# Reshaping a minibinder against a Levilactobacillus helix-turn-helix protein

The target, a helix-turn-helix domain-containing protein from Levilactobacillus: MDKVQITLEAARHNAGYSQKQAAAHLGIHYQTLAAWERDSSNVGIKTIERLSQLYQIPKDYLFLVIKTNLFVLCGNRLID

The starting 65-residue minibinder: SNLSKEELKRRRIKDLKENIPDMREYIKEKKREIPPGDEEQQEYLAANIRTLREQERMLKRLEAQ

The predicted pose of the binder on its target:
């Protein structure tokens, strides 16, 4: 049974940060944060903990988007 | 449906052409600023470099179509 979870993008929005603001707090380029929001497969556990703290949401509520799963479900629209 | 495939491709190419130089400059500055022994910041630098490489590959793929 799945928990209710939200994506990194939704968590950032709910916390009130633009990508540039959140990326600045982390010390990365905002385009890297955008890439993580599309595909979280290379985001390390310490970074997820930092995002959890920054967005003020427990890490267990974060749904980590894996490009393969999301691309199969949503990627046809990006190509179309 | 609003935009043709060709118009969406053109917009993606334009965005990549604007974003890639900005990312390259950011990485260049971070390479100068971050000490080699700062493992956390070096990991973030590596993440930025991977993102740049993905953008460059995407631009090359789109322009080859």
């Amino acid at each position: 049974m799945d928990k209710v979870q939200i994506t990194l993008e939704a968590a950032r929005h709910n916390a009130g940060y633009s990508q540039k603001q959140a990326a600045a707090h982390l010390g990365i380029h905002y385009q890297t944060l955008a890439a993580w929001e599309r595909d979280s497969s290379n985001v390390g556990i310490k970074t997820i903990e930092r995002l959890s703290q920054l967005y003020q949401i427990p890490k267990d509520y974060l749904f980590l988007v894996i490009k393969t799963n999301l691309f199969v479900l949503c990627g046809n629209r990006l190509i179309d | 449906s609003n935009l043709s495939k060709e118009e969406l491709k053109r917009r993606r190419i334009k965005d990549l052409k604007e974003n890639i130089p900005d990312m390259r400059e950011y990485i260049k500055e971070k390479k100068r600023e971050i000490p080699p022994g700062d493992e956390e910041q070096q990991e973030y630098l590596a993440a930025n470099i991977r993102t740049l490489r993905e953008q460059e590959r995407m631009l090359k793929r789109l322009e080859a179509q």

The site centered on the target's Ile28 and His29, in a loop, and the helix after them, which carries Gln31, Thr32 and Trp36. The binder's first helix lay against Ile28, His29 and Gln31, while its second covered Thr32 and Trp36 and reached the target's Arg50. Every structure and outcome here was computed, and none was measured in an assay.

## The center and margins of the site

Trial 1 put N48R into the starting design. The binder's Asn48, on helix 2, had hydrogen bonded to the target's Thr32 and the backbone of His29. Predicted binding was sharply reduced, and the complex could no longer be modelled reliably. A long, positive side chain probably could not fit so close to the target's main chain.

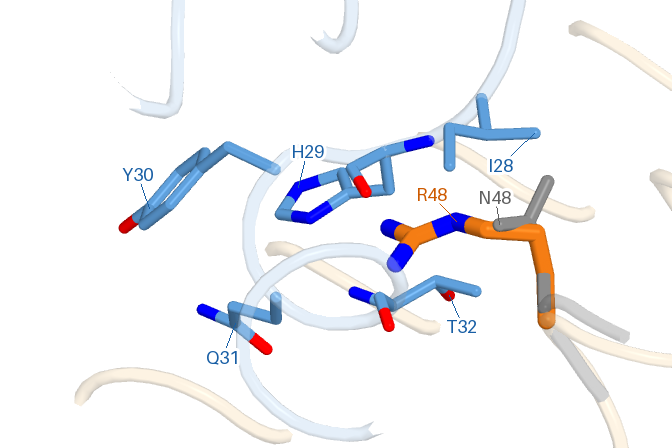
N48R laid onto the earlier pose beside target Ile28 through Thr32, with the old side chain gray, the new one orange and target residues blue. The close-ups each come from a single predicted structure, whose polar contacts are dashed; only those that persist from model to model count as bonds in the text.

Trial 2 replaced the same hydrogen-bonding asparagine with a smaller polar residue, N48T. It scored far below the starting design, again without a dependable binding mode. Threonine branches near the backbone, and its hydroxyl may not reach the partners that the amide did.

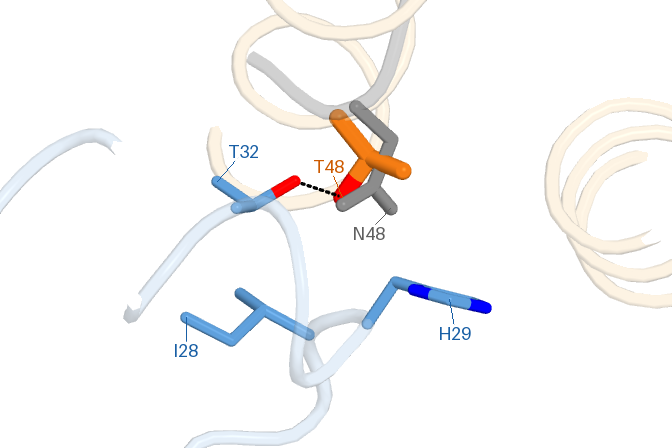
N48T with target Ile28, His29 and Thr32.

In trial 3, L8F changed a helix 1 leucine that had no consistent contact with the target. Predicted binding was essentially unchanged. The phenylalanine also stayed out of the interface.

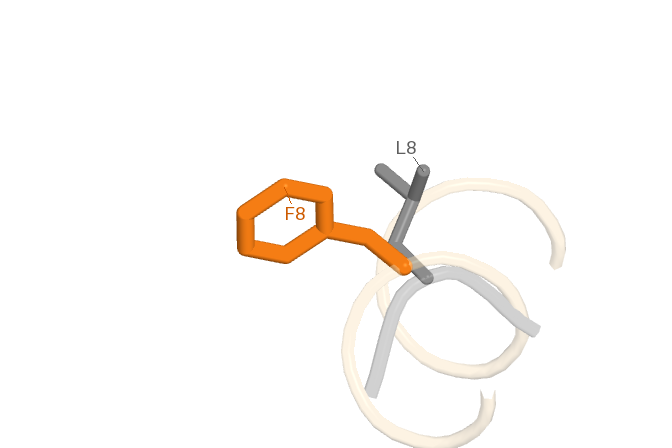
L8F, with the old binder laid onto the new pose and no target residue near enough to draw.

Trial 4, R50D, reversed the charge of the binder's Arg50, a helix 2 residue that only grazed the target's Asn42. The variant scored about level with the start. Aspartate found no stable partner, so that glancing contact was apparently worth little.

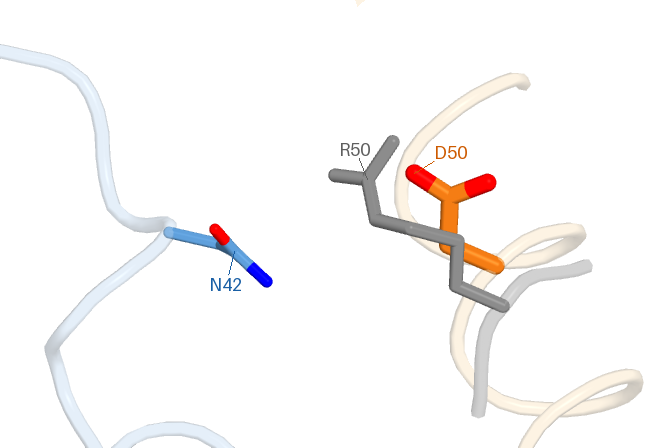
The binder's R50D with target Asn42.

Trial 5 introduced A47E where a helix 2 alanine rested against the target's Trp36. This was computed to be unfavorable, and the binder's placement became uncertain. The likely trouble was forcing a larger, charged group into a tight spot against the indole ring.

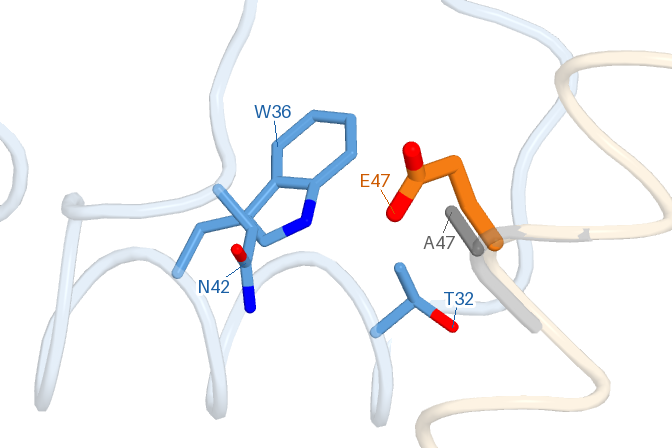
A47E with target Thr32, Trp36 and Asn42.

## Around the Gly27–His29 loop

Trial 6 made N48D, exchanging the amide that bonded to the target's Thr32 and His29 backbone for a carboxylate. Predicted binding was greatly improved, and this became the current lead. Asp48 kept those hydrogen bonds and also packed against Ile28. Elsewhere, the binder's Lys30 gained a hydrogen bond to the backbone of target Gly27, while its Tyr44 lost one to target Arg50. Aspartate has nearly the shape of asparagine, and its charge probably makes it a stronger acceptor for a backbone NH and a hydroxyl near the start of a helix.

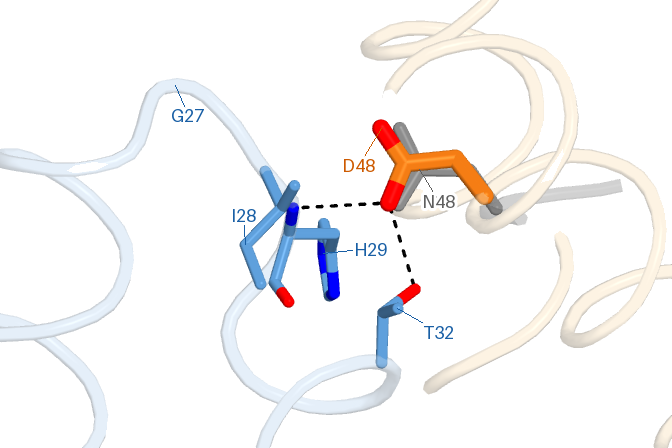
N48D with target Gly27, Ile28, His29 and Thr32.

Trial 7 added M23Q on helix 1, where methionine lay against the target's His29. It scored below the current lead. Yet Gln23 kept that packing and hydrogen bonded to His29 and Thr32, and the binder's Tyr44 recovered its bond to target Arg50. The new bonds may not have repaid the cost of stripping water from an amide.

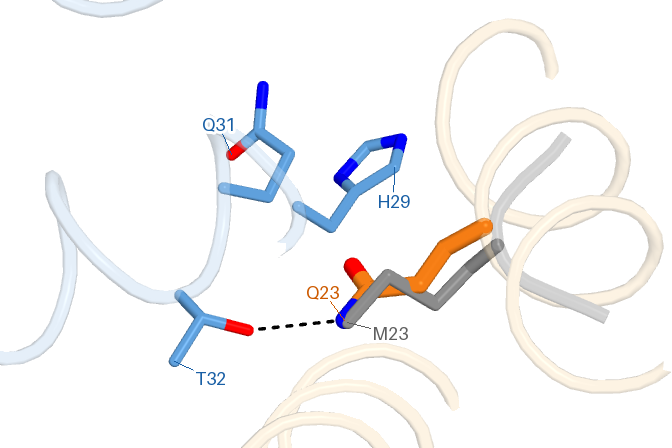
M23Q with target His29, Gln31 and Thr32.

Trial 8, Y26F, removed the hydroxyl from a helix 1 tyrosine that packed against the target's Ile28 and His29 and hydrogen bonded to the backbone of Gly27 and Ile28. The substitution was computed to be favorable and joined N48D in the current lead. Phe26 preserved the packing, while the binder's Asn19 gained a hydrogen bond to target Tyr30 and its Tyr44 settled against Trp36. The ring seems to have been the useful part, and losing the hydroxyl may have let the helices seat better.

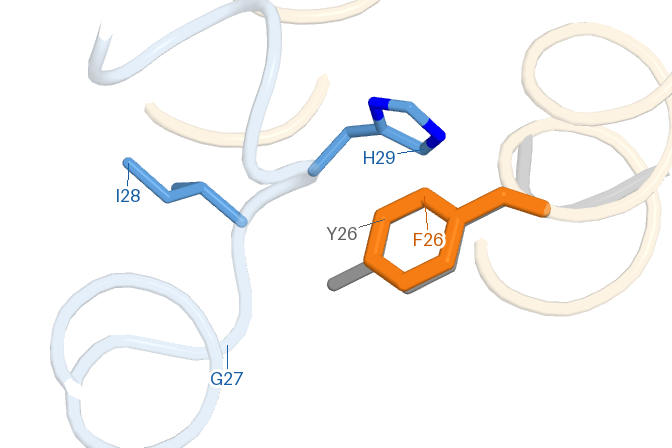
Y26F with target Gly27, Ile28 and His29.

Trial 9 returned to the methionine lying against target His29, with M23T. Predicted binding was reduced. Threonine still touched His29, so the contacts alone did not explain the loss. Together with the glutamine result, it suggested a preference for a flexible, nonpolar side chain here.

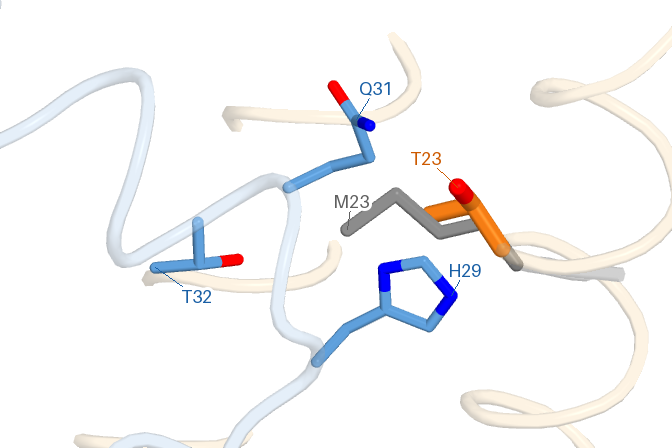
M23T with target His29, Gln31 and Thr32.

## Along the second helix and around Gln31

In trial 10, E40Y replaced the helix 2 glutamate that formed a salt bridge with the target's Arg50. The variant scored below the current lead. Tyr40 packed against that arginine, the binder's Asn19 switched its hydrogen bond from Tyr30 to Gln31, and its Thr51 came away from Gln31. A neutral ring was probably a poor trade for the charge pair.

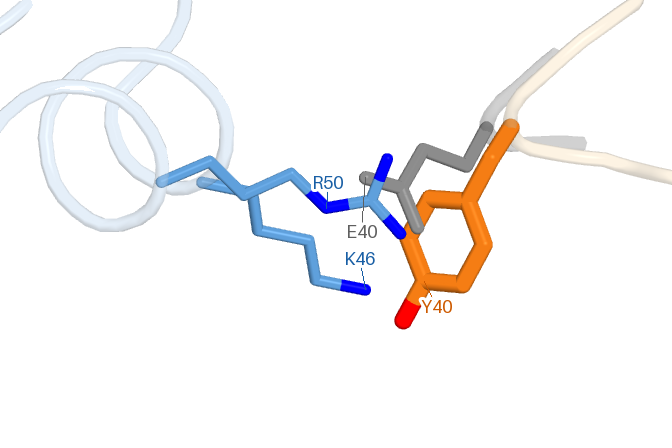
E40Y with target Lys46 and Arg50.

Trial 11 made D48V, at the aspartate that touched target Ile28 and bonded to Thr32 and the His29 backbone. This was computed to be strongly unfavorable, and no trustworthy complex emerged. Valine cannot hydrogen bond through its side chain, and it shares threonine's branching. Across these variants, the position seemed to need a short acceptor with the reach of aspartate or asparagine.

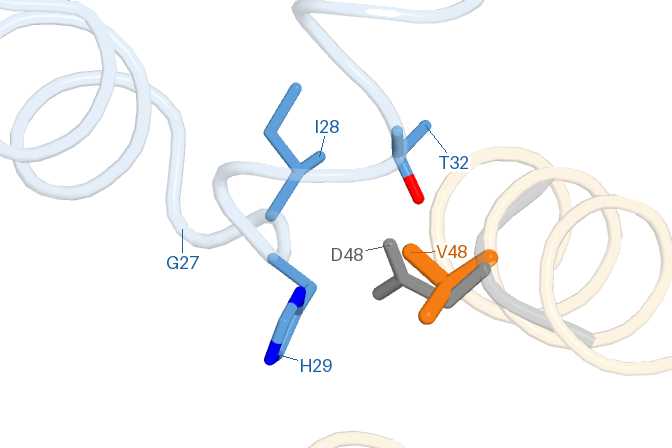
D48V laid onto the earlier pose, with target Gly27, Ile28, His29 and Thr32.

Trial 12 combined T51V and Q55P on helix 2. Thr51 had packed against the target's Gln31 and Thr32 and hydrogen bonded to the latter, while Gln55 had bonded to Gln31. Predicted binding was reduced. Val51 lay against Thr32 and Ala35, and Pro55 made no lasting contact. The binder's Asn19 also lost its bond to Tyr30, and Ala47 left Trp36. Proline may have distorted the helix, but the effects of the substitutions could not be separated.

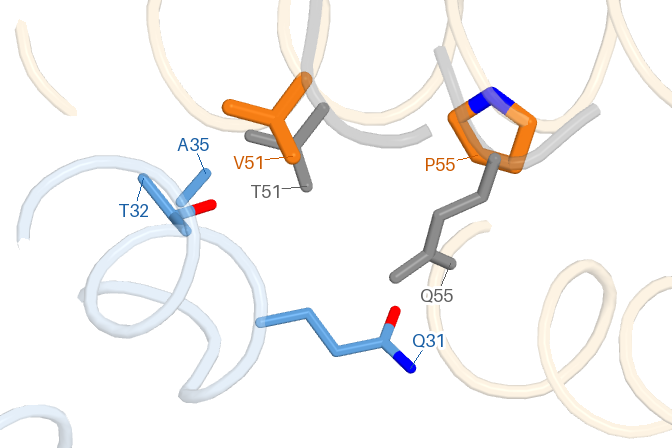
T51V and Q55P with target Gln31, Thr32 and Ala35.

Trial 13, N19Q, lengthened the helix 1 amide that bonded to the target's Tyr30 and rested on Gln31. Predicted binding stayed about the same, and the current lead was kept. Gln19 retained only the packing against Gln31, suggesting that the Tyr30 bond contributed little.

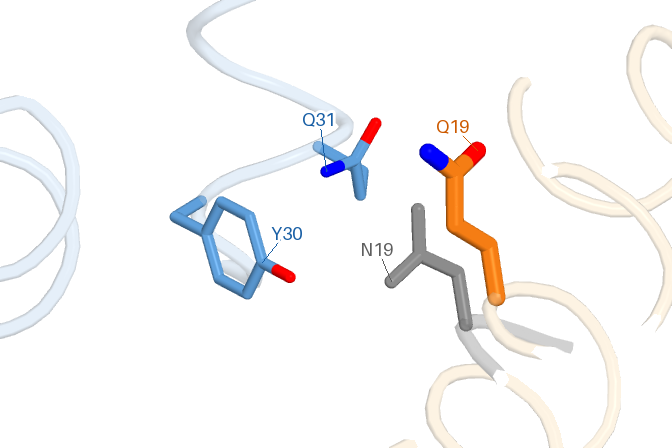
N19Q with target Tyr30 and Gln31.

## The Ile28–Trp36 patch and the periphery

Trial 14 paired Y44S with T51S. On helix 2, Tyr44 had covered the target's Ile28, Trp36 and Thr47, while Thr51 had touched Gln31 and bonded to Thr32. The pair scored far below the current lead. Ser44 merely brushed Gly27 and Ile28, Ser51 kept only packing against Thr32, and the binder's Gln55 now touched Gln31 without hydrogen bonding. Uncovering the hydrophobic patch was a plausible cause, though neither substitution was tested alone.

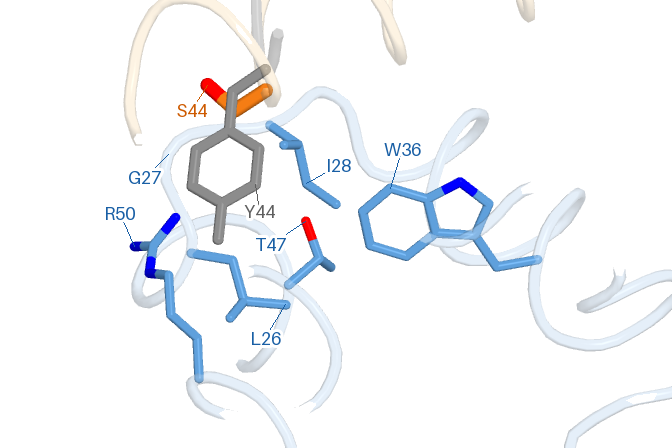
Y44S with target Leu26, Gly27, Ile28, Trp36, Thr47 and Arg50.

Trial 15 brought together Y44F, at the tyrosine over target Ile28, Trp36 and Thr47, and Q55Y, at the glutamine bonded to Gln31. Predicted binding was improved, and both entered the current lead. Phe44 kept the ring's contacts and extended them to Leu26. Tyr55 packed against Gln31 and hydrogen bonded to it and to Arg38, although the binder's Thr51 lost its Gln31 contact and its bond to Thr32. Better nonpolar coverage, the tyrosine's longer reach, or both could account for the gain.

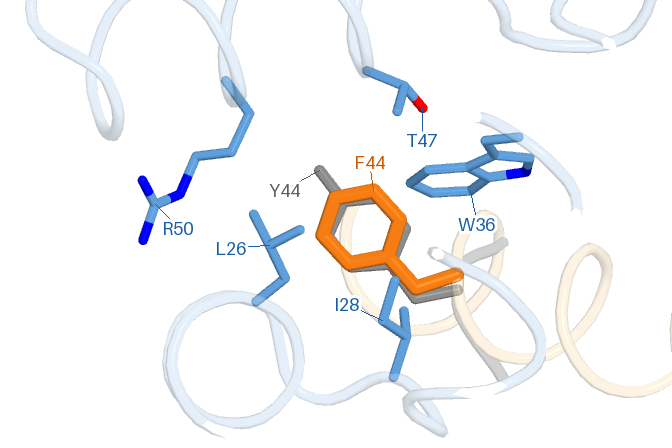
Y44F with target Leu26, Ile28, Trp36, Thr47 and Arg50.

Trial 16 made K9R, at a helix 1 lysine with no regular target contact. It was computed to be roughly neutral and was not kept. Arginine preserved the charge and likewise found no partner on the target.

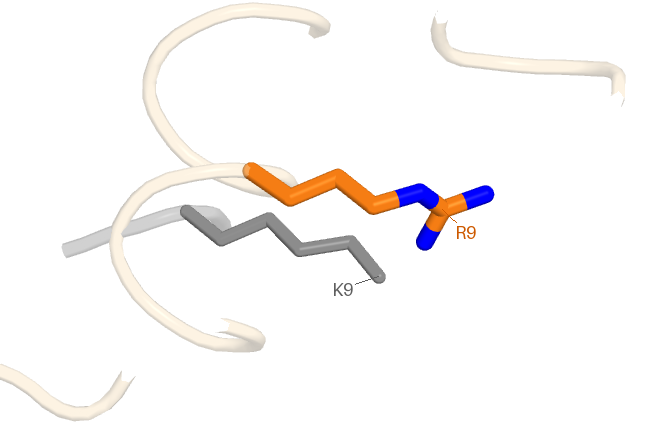
K9R, with no target residue close enough to show.

## What this target wants from a binder

The best design came from trial 15, carried Y26F, Y44F, N48D and Q55Y, and scored far above the start with a confidently modelled interface: SNLSKEELKRRRIKDLKENIPDMREFIKEKKREIPPGDEEQQEFLAADIRTLREYERMLKRLEAQ

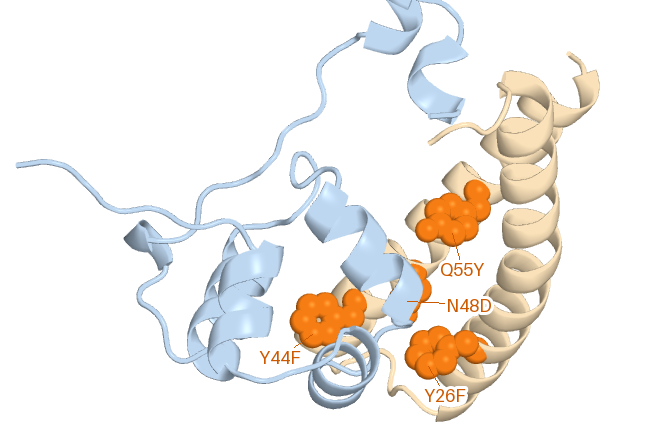
The final complex, with the target pale blue, the binder pale orange and the side chains that differ from the start as orange spheres.

Most clearly, the predictions favored aspartate at binder position 48, bonding to the target's Thr32 and His29 backbone. Around it they favored nonpolar side chains: phenylalanine at 26 against Ile28 and His29, methionine at 23 against His29, and a small alanine at 47 against Trp36. Glutamate at 40 was preferred to tyrosine opposite target Arg50. Phenylalanine at 44 over the Leu26, Ile28 and Trp36 patch and tyrosine at 55 reaching Gln31 and Arg38 were supported as a pair.

The predictions argued against long, positive or branched residues at 48, a large charged residue at 47, and polar replacements at 23, even one that added hydrogen bonds. Serines at 44 and 51 together were also disfavored, as was valine at 51 with proline at 55. Binder positions 8, 9, 19 and 50 tolerated the substitutions tried, with no computed gain.